The starting design is a 118-residue nanobody modelled against a TfoX C-terminal domain-containing protein from Alphaproteobacteria.

Target sequence: MIIQEAASKDHQMPDNSILSMRNLGPVMAAQLADIGILTRADLQAVGAVEAFHRLRITQGRHINRTALHAMFAALVDCDWRALPTEIKAKLDREAGLETRRRR

Starting nanobody: QWQLVESGGGLVQAGGSLRLSCTASGFTFSIGLMGWYRQTAGNEREWVAWIASNGITFQADSVKGRFTISRDNAKNTVYLQMNSLKPEDTAVYYCAALPSSPGSILHWGQGTPVTVSS

Every structure and outcome here is computed, and none comes from an assay. Numbering runs sequentially along each chain, not by an antibody scheme.

The nanobody sits across target helices and the loop between them. Its Leu33 (CDR1) and Trp50 (CDR2) rest on target Pro84 and Ile87. Also in CDR2, Ala52 meets target Val76, and Phe58 lies against target Phe72, Ile87 and Lys90. Framework residues Tyr37 and Trp47 contact target Glu86. In CDR3, Leu98 covers target Cys78 and Ala82, while Ser100 hydrogen-bonds to target Arg22 and Asp77.

## Mutant 1: position 103

The swap is glycine 103 to histidine in CDR3, where the glycine grazes target Asp79. Predicted binding improves over the start, and this mutant becomes the reference, the design on which further swaps are made and judged.

His103 has no stable partner, so the benefit is probably indirect. The loop's hydrogen bonds shift from binder Ser100 to Ser101, which engages the backbone of target Asp77 and Asp79.

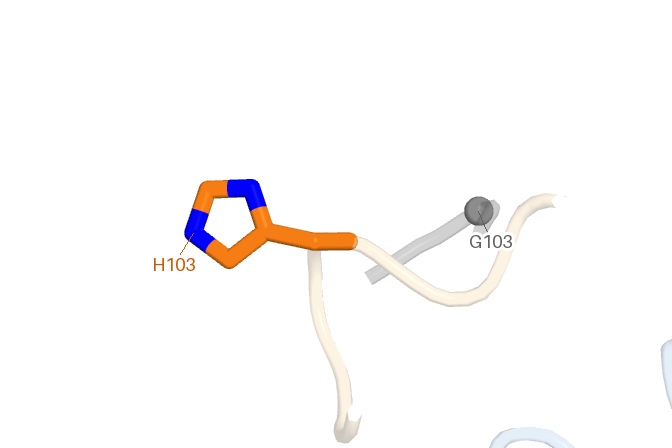
Glycine 103 to histidine, with the old binder overlaid on the new pose; old side chains are gray, new ones orange and target residues blue, though none is near enough to draw here. The close-ups each come from a single predicted structure, whose polar contacts are dashed; the text follows the consensus of the predictions, so the two can differ.

## Mutant 2: position 101

Serine 101 to phenylalanine replaces that CDR3 serine, which also touches target Arg22. Modelled affinity after the swap is improved, making this the reference.

Phe101 keeps the main-chain bond to target Asp77 and spreads over target Arg22, Asp77, Cys78 and Asp79. The added packing, here and at neighbouring positions, may explain the gain.

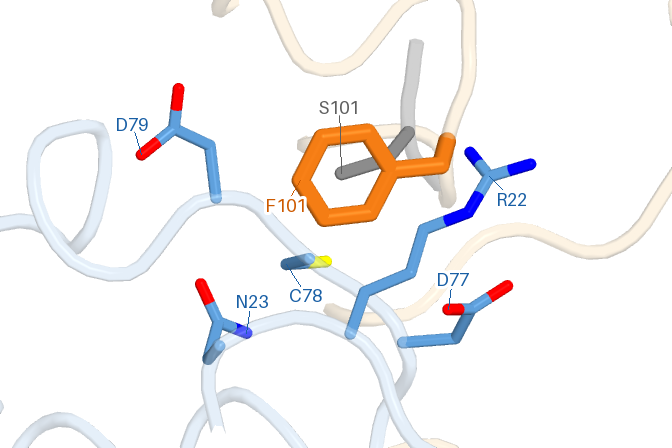
Serine 101 to phenylalanine, with target Arg22, Asn23, Asp77, Cys78 and Asp79.

## Mutant 3: position 98

Leucine 98 to tyrosine alters a CDR3 contact with target Cys78, Ala82 and Leu83. The swap weakens predicted binding, so the leucine stays.

Tyr98 adds a contact with target Pro84 and hydrogen bonds to the backbone of target Asp79 and Ala82. These gains do not explain the result; the ring may simply fit less comfortably.

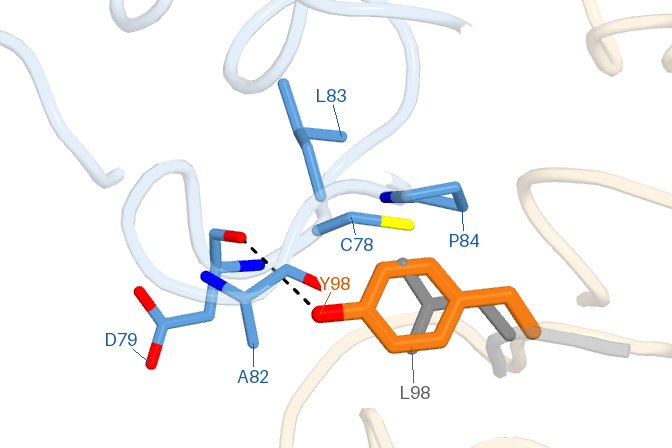
Leucine 98 to tyrosine, with target Cys78, Asp79, Ala82, Leu83 and Pro84.

## Mutant 4: positions 33 and 104

This mutant combines leucine 33 to serine with serine 104 to arginine. The CDR1 leucine touches target Phe72, Pro84 and Ile87, and the CDR3 serine bonds to the backbone of target Asp79. The pair is predicted to be highly detrimental to binding and is dropped.

The complex cannot be modelled reliably. Lost hydrophobic packing and an ill-fitting arginine are both plausible causes.

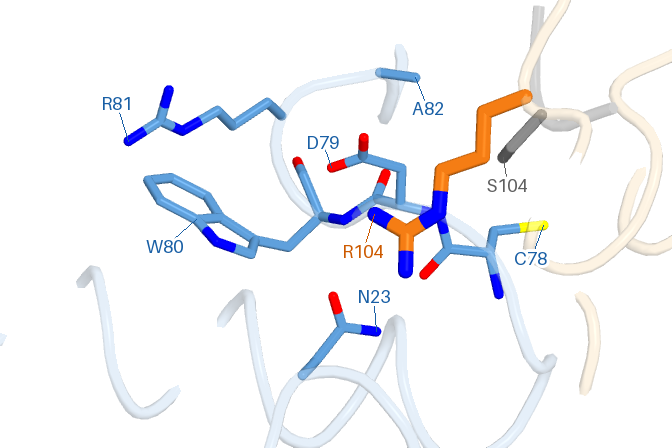
Serine 104 to arginine, overlaid on the earlier pose, with target Asn23 and Cys78 through Ala82.

## Mutant 5: positions 54 and 101

Asparagine 54 to phenylalanine comes with phenylalanine 101 to glycine. The CDR2 asparagine hydrogen-bonds to target Gln44, and the CDR3 ring covers target Arg22 and Asp77 through Asp79. Computed binding is improved relative to the reference, and both swaps carry forward.

Phe54 reaches beyond target Gln44 to target Phe72, Leu75 and Val76, a nonpolar patch that should suit an aromatic ring. Binder Gly101 gives up side-chain packing but keeps the main-chain bond to target Asp77. This comparison alone cannot divide the credit.

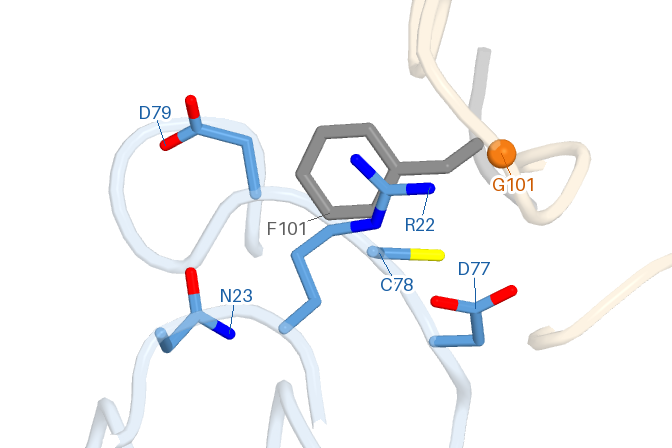
Phenylalanine 101 to glycine, with target Arg22, Asn23, Asp77, Cys78 and Asp79.

## Mutant 6: position 54

Phenylalanine 54 to arginine replaces the ring lying on target Gln44, Phe72, Leu75 and Val76. Predicted affinity after the swap is sharply reduced, and the reference stands.

Arg54 hydrogen-bonds to target Gln44 but leaves the nonpolar patch and sits near target Arg40. Lost packing and repulsion between like charges probably both contribute.

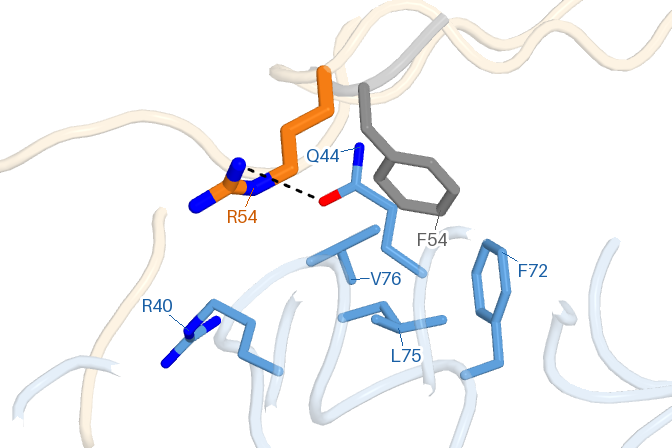
Phenylalanine 54 to arginine, with target Arg40, Gln44, Phe72, Leu75 and Val76.

## Mutant 7: positions 54 and 58

Phenylalanine 54 to aspartate is paired with phenylalanine 58 to leucine, both in CDR2. The first ring covers the patch around target Leu75, and the second meets target Phe72, Ile87, Lys90 and Leu91. The swaps greatly weaken modelled binding, and neither is kept.

Asp54 forms a salt bridge with target Arg40 but abandons the patch, while Leu58 loses target Ile87 and Leu91. A favourable charge pair apparently cannot replace so much hydrophobic contact.

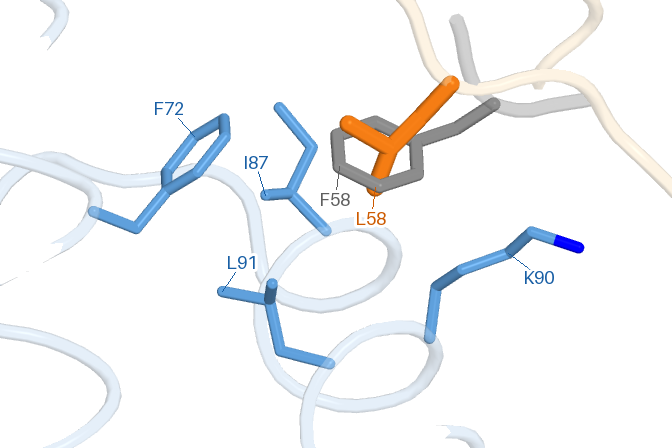
Phenylalanine 58 to leucine, with target Phe72, Ile87, Lys90 and Leu91.

## Mutant 8: position 52

Alanine 52 to methionine lengthens a CDR2 side chain that only brushes target Phe72 and Val76. In this binder, the swap is predicted to be very harmful to binding, so the alanine remains.

No dependable placement emerges. There may be too little room for a long side chain here.

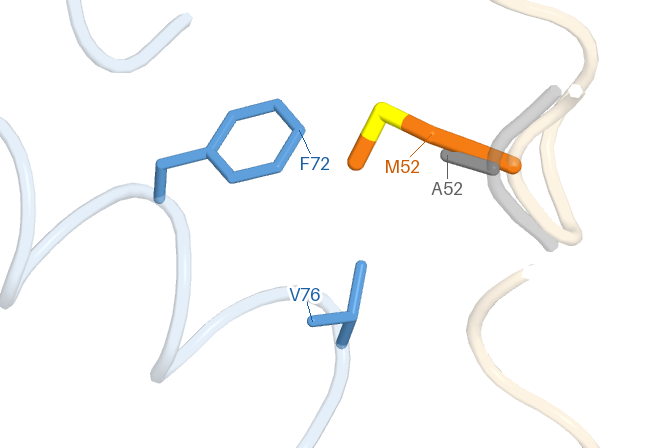
Alanine 52 to methionine, with target Phe72 and Val76.

## Mutant 9: position 33

Leucine 33 to isoleucine reshapes the CDR1 contact with target Phe72, Val76, Pro84 and Ile87. Predicted binding is weakened relative to the reference, which is retained.

Ile33 holds target Val76 and Ile87 but loses the others. Both side chains are hydrophobic and equal in size, so the position of the branch seems to matter.

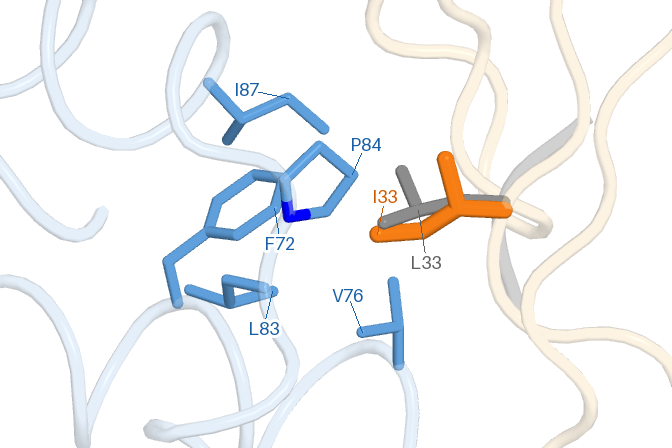
Leucine 33 to isoleucine, with target Phe72, Val76, Leu83, Pro84 and Ile87.

## Mutant 10: positions 59 and 102

The swaps are glutamine 59 to tyrosine in CDR2 and proline 102 to tyrosine in CDR3. The glutamine's backbone bonds to target Lys90, and the proline skims target Arg22. Computed affinity is reduced, and both swaps are set aside.

Contacts at these positions are unchanged and offer no explanation. Binder Ser104 loses target Cys78, perhaps because CDR3 loosens without its proline.

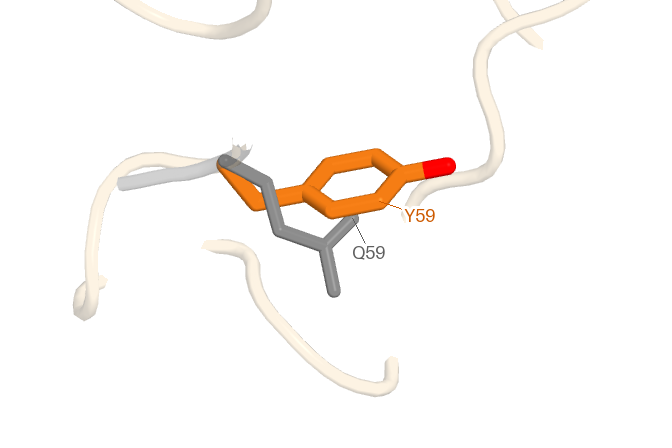
Glutamine 59 to tyrosine, with no target residue near enough to draw.

## Mutant 11: position 101

Glycine 101 to arginine adds a side chain where CDR3 makes its main-chain bond to target Asp77. The swap is expected to weaken binding, so the glycine stays.

Arg101 loses that bond and makes only glancing contact with target Arg22 and Asp77. Since phenylalanine fits here, size alone is an unlikely cause; positive charge near target Arg22 may unsettle the loop.

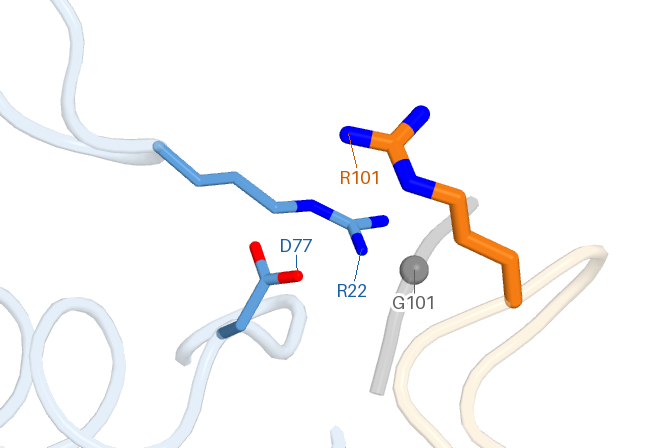
Glycine 101 to arginine, with target Arg22 and Asp77.

## Mutant 12: position 100

Serine 100 to asparagine changes a CDR3 residue that touches target Asp77 and bonds to the backbone of target Val76. It is predicted to be detrimental to binding and is not adopted.

Asn100 still touches target Asp77, but the hydrogen bond disappears. Serine's short hydroxyl probably has the better reach for that backbone.

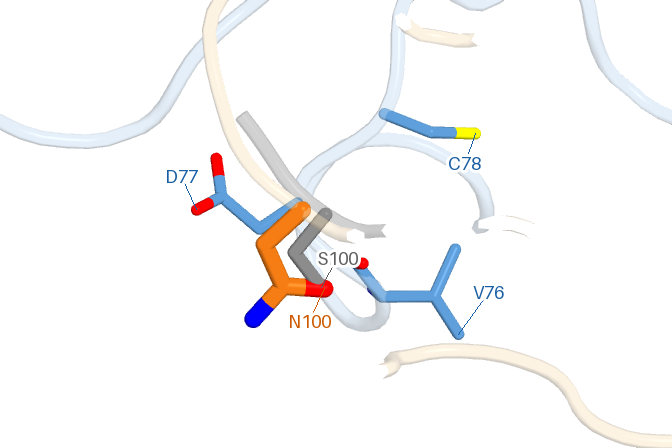
Serine 100 to asparagine, with target Val76, Asp77 and Cys78.

## Mutant 13: position 98

Leucine 98 to lysine changes the CDR3 side chain resting on target Cys78 and Ala82. Modelled binding is much weaker than for the reference, which stays in place.

The mutant has no reliable docked arrangement. Burying a charge against these nonpolar residues is likely costly.

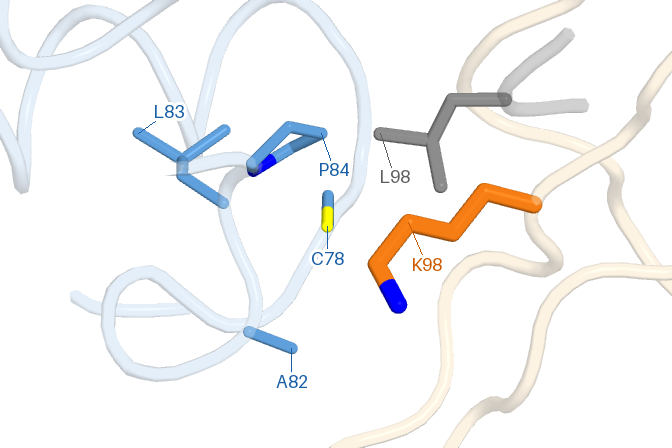
Leucine 98 to lysine, with target Cys78, Ala82, Leu83 and Pro84.

## Mutant 14: position 54

Phenylalanine 54 to tryptophan enlarges the CDR2 ring on target Gln44, Phe72, Leu75 and Val76. Predicted affinity after the swap is essentially unchanged, and the reference keeps phenylalanine.

Trp54 touches the same residues. The patch appears to accept either aromatic without rewarding extra size.

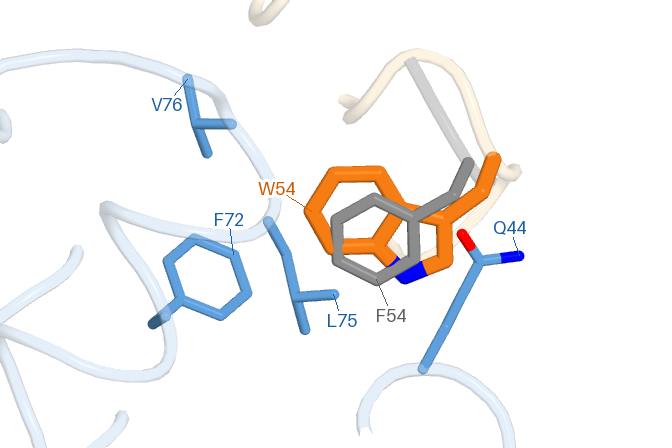
Phenylalanine 54 to tryptophan, with target Gln44, Phe72, Leu75 and Val76.

## Mutant 15: position 52

Alanine 52 to isoleucine puts a branched side chain where CDR2 lightly touches target Phe72 and Val76. The swap severely weakens computed binding and is dropped.

Ile52 settles against both residues, but binder Phe54 loses both, and binder Leu33 loses target Phe72. The bulk seems to displace more valuable neighbours.

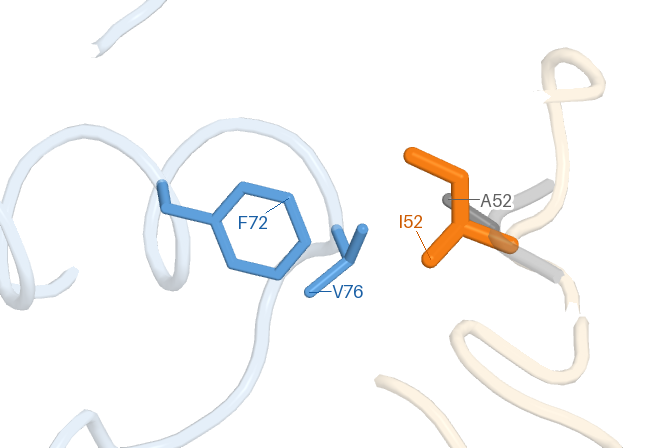
Alanine 52 to isoleucine, with target Phe72 and Val76.

## Mutant 16: position 54

Phenylalanine 54 to asparagine restores the starting residue at the contact with target Gln44, Phe72, Leu75 and Val76. The swap is predicted to be detrimental to binding, so phenylalanine remains.

Asn54 hardly reaches the patch. Because binder Gly101 is held constant, this mutant isolates the ring's benefit, which likely comes from hydrophobic packing.

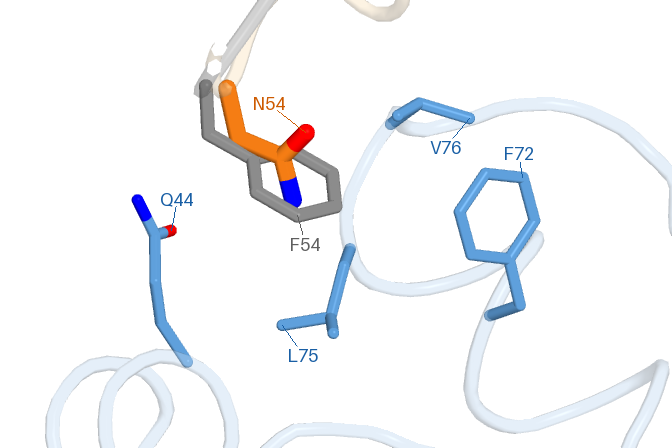
Phenylalanine 54 to asparagine, with target Gln44, Phe72, Leu75 and Val76.

## Mutant 17: positions 32 and 98

Glycine 32 to asparagine accompanies leucine 98 to phenylalanine. The CDR1 glycine grazes target Val76 and Cys78, and the CDR3 leucine covers target Cys78 and Ala82. Predicted binding is greatly weakened relative to the reference, and neither swap is kept.

Asn32 bonds to the backbone of target Val76, while binder Ser100 loses its bond there. Likewise, Phe98 gains target Pro84 as binder Leu33 loses it. Either newcomer may be crowding out an existing contact.

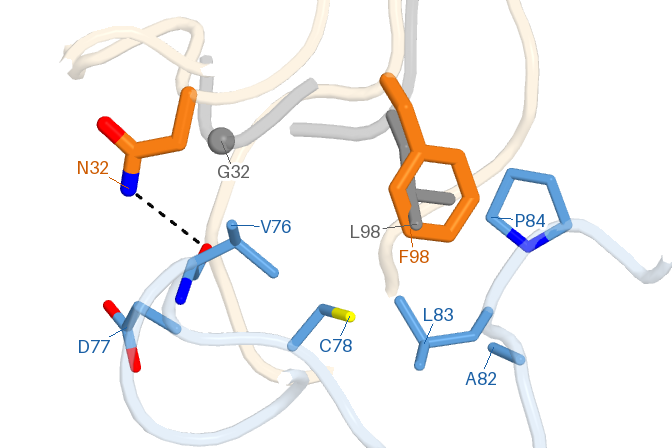
Leucine 98 to phenylalanine and glycine 32 to asparagine, with target Val76 through Cys78 and Ala82 through Pro84.

## Mutant 18: positions 50 and 99

Tryptophan 50 to phenylalanine is combined with proline 99 to serine. The CDR2 tryptophan lies on target Pro84 and Ile87, and the CDR3 proline brushes target Cys78. Modelled affinity after the swaps is reduced, and the reference stands.

Phe50 keeps both partners, but binder Leu33 loses them, and Ser99 has no consistent contact. The smaller ring or a more flexible CDR3 could be responsible.

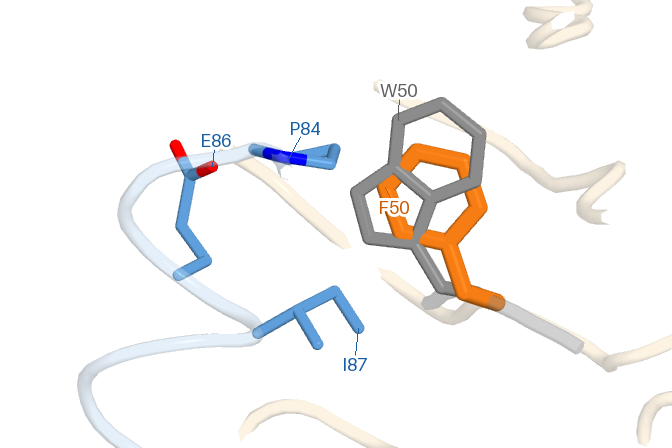
Tryptophan 50 to phenylalanine, with target Pro84, Glu86 and Ile87.

## The best design and what the target wants

Mutant 5 ranks best overall, with a confidently modelled interface and far better predicted binding than the start. It differs from the start at Phe54, Gly101 and His103.

Final nanobody: QWQLVESGGGLVQAGGSLRLSCTASGFTFSIGLMGWYRQTAGNEREWVAWIASFGITFQADSVKGRFTISRDNAKNTVYLQMNSLKPEDTAVYYCAALPSGPHSILHWGQGTPVTVSS

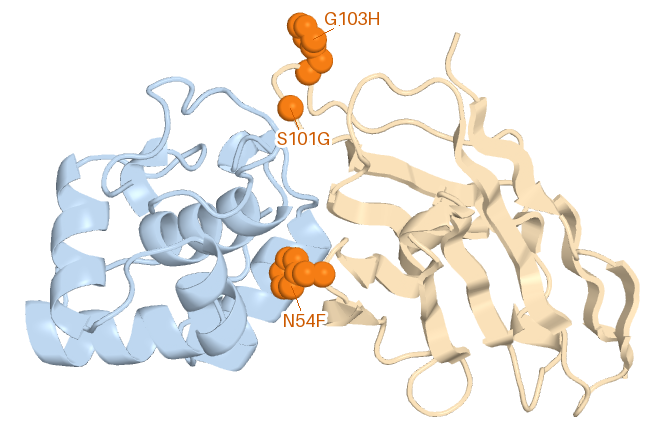
The whole final complex, with the target pale blue, the binder pale orange and side chains that differ from the start as orange spheres.

The predictions favor a closely fitted hydrophobic centre. Binder position 54 wants phenylalanine or tryptophan over target Phe72, Leu75 and Val76. Leucine is preferred at binder position 33, spanning target Phe72, Val76, Pro84 and Ile87, and at binder position 98, against target Cys78 and Ala82. Binder position 52 does best as a small alanine. Binder Trp50 and Phe58 are worth keeping, though each is changed only alongside another swap.

Around that centre, the predictions favor a CDR3 that hydrogen-bonds to the target's backbone, through binder Ser100 and the main chain at 101, with His103 apparently helping indirectly. The final model also has binder Tyr37 bonded to target Glu86 and binder Asp61 in salt bridges with target Lys90 and Arg93, though no swap tests either.

The predictions argue against charge at binder positions 54 and 98, arginine at 101, bulk at 52 and aromatic rings at 98. Added contacts tend not to pay when they displace those a neighbour already makes.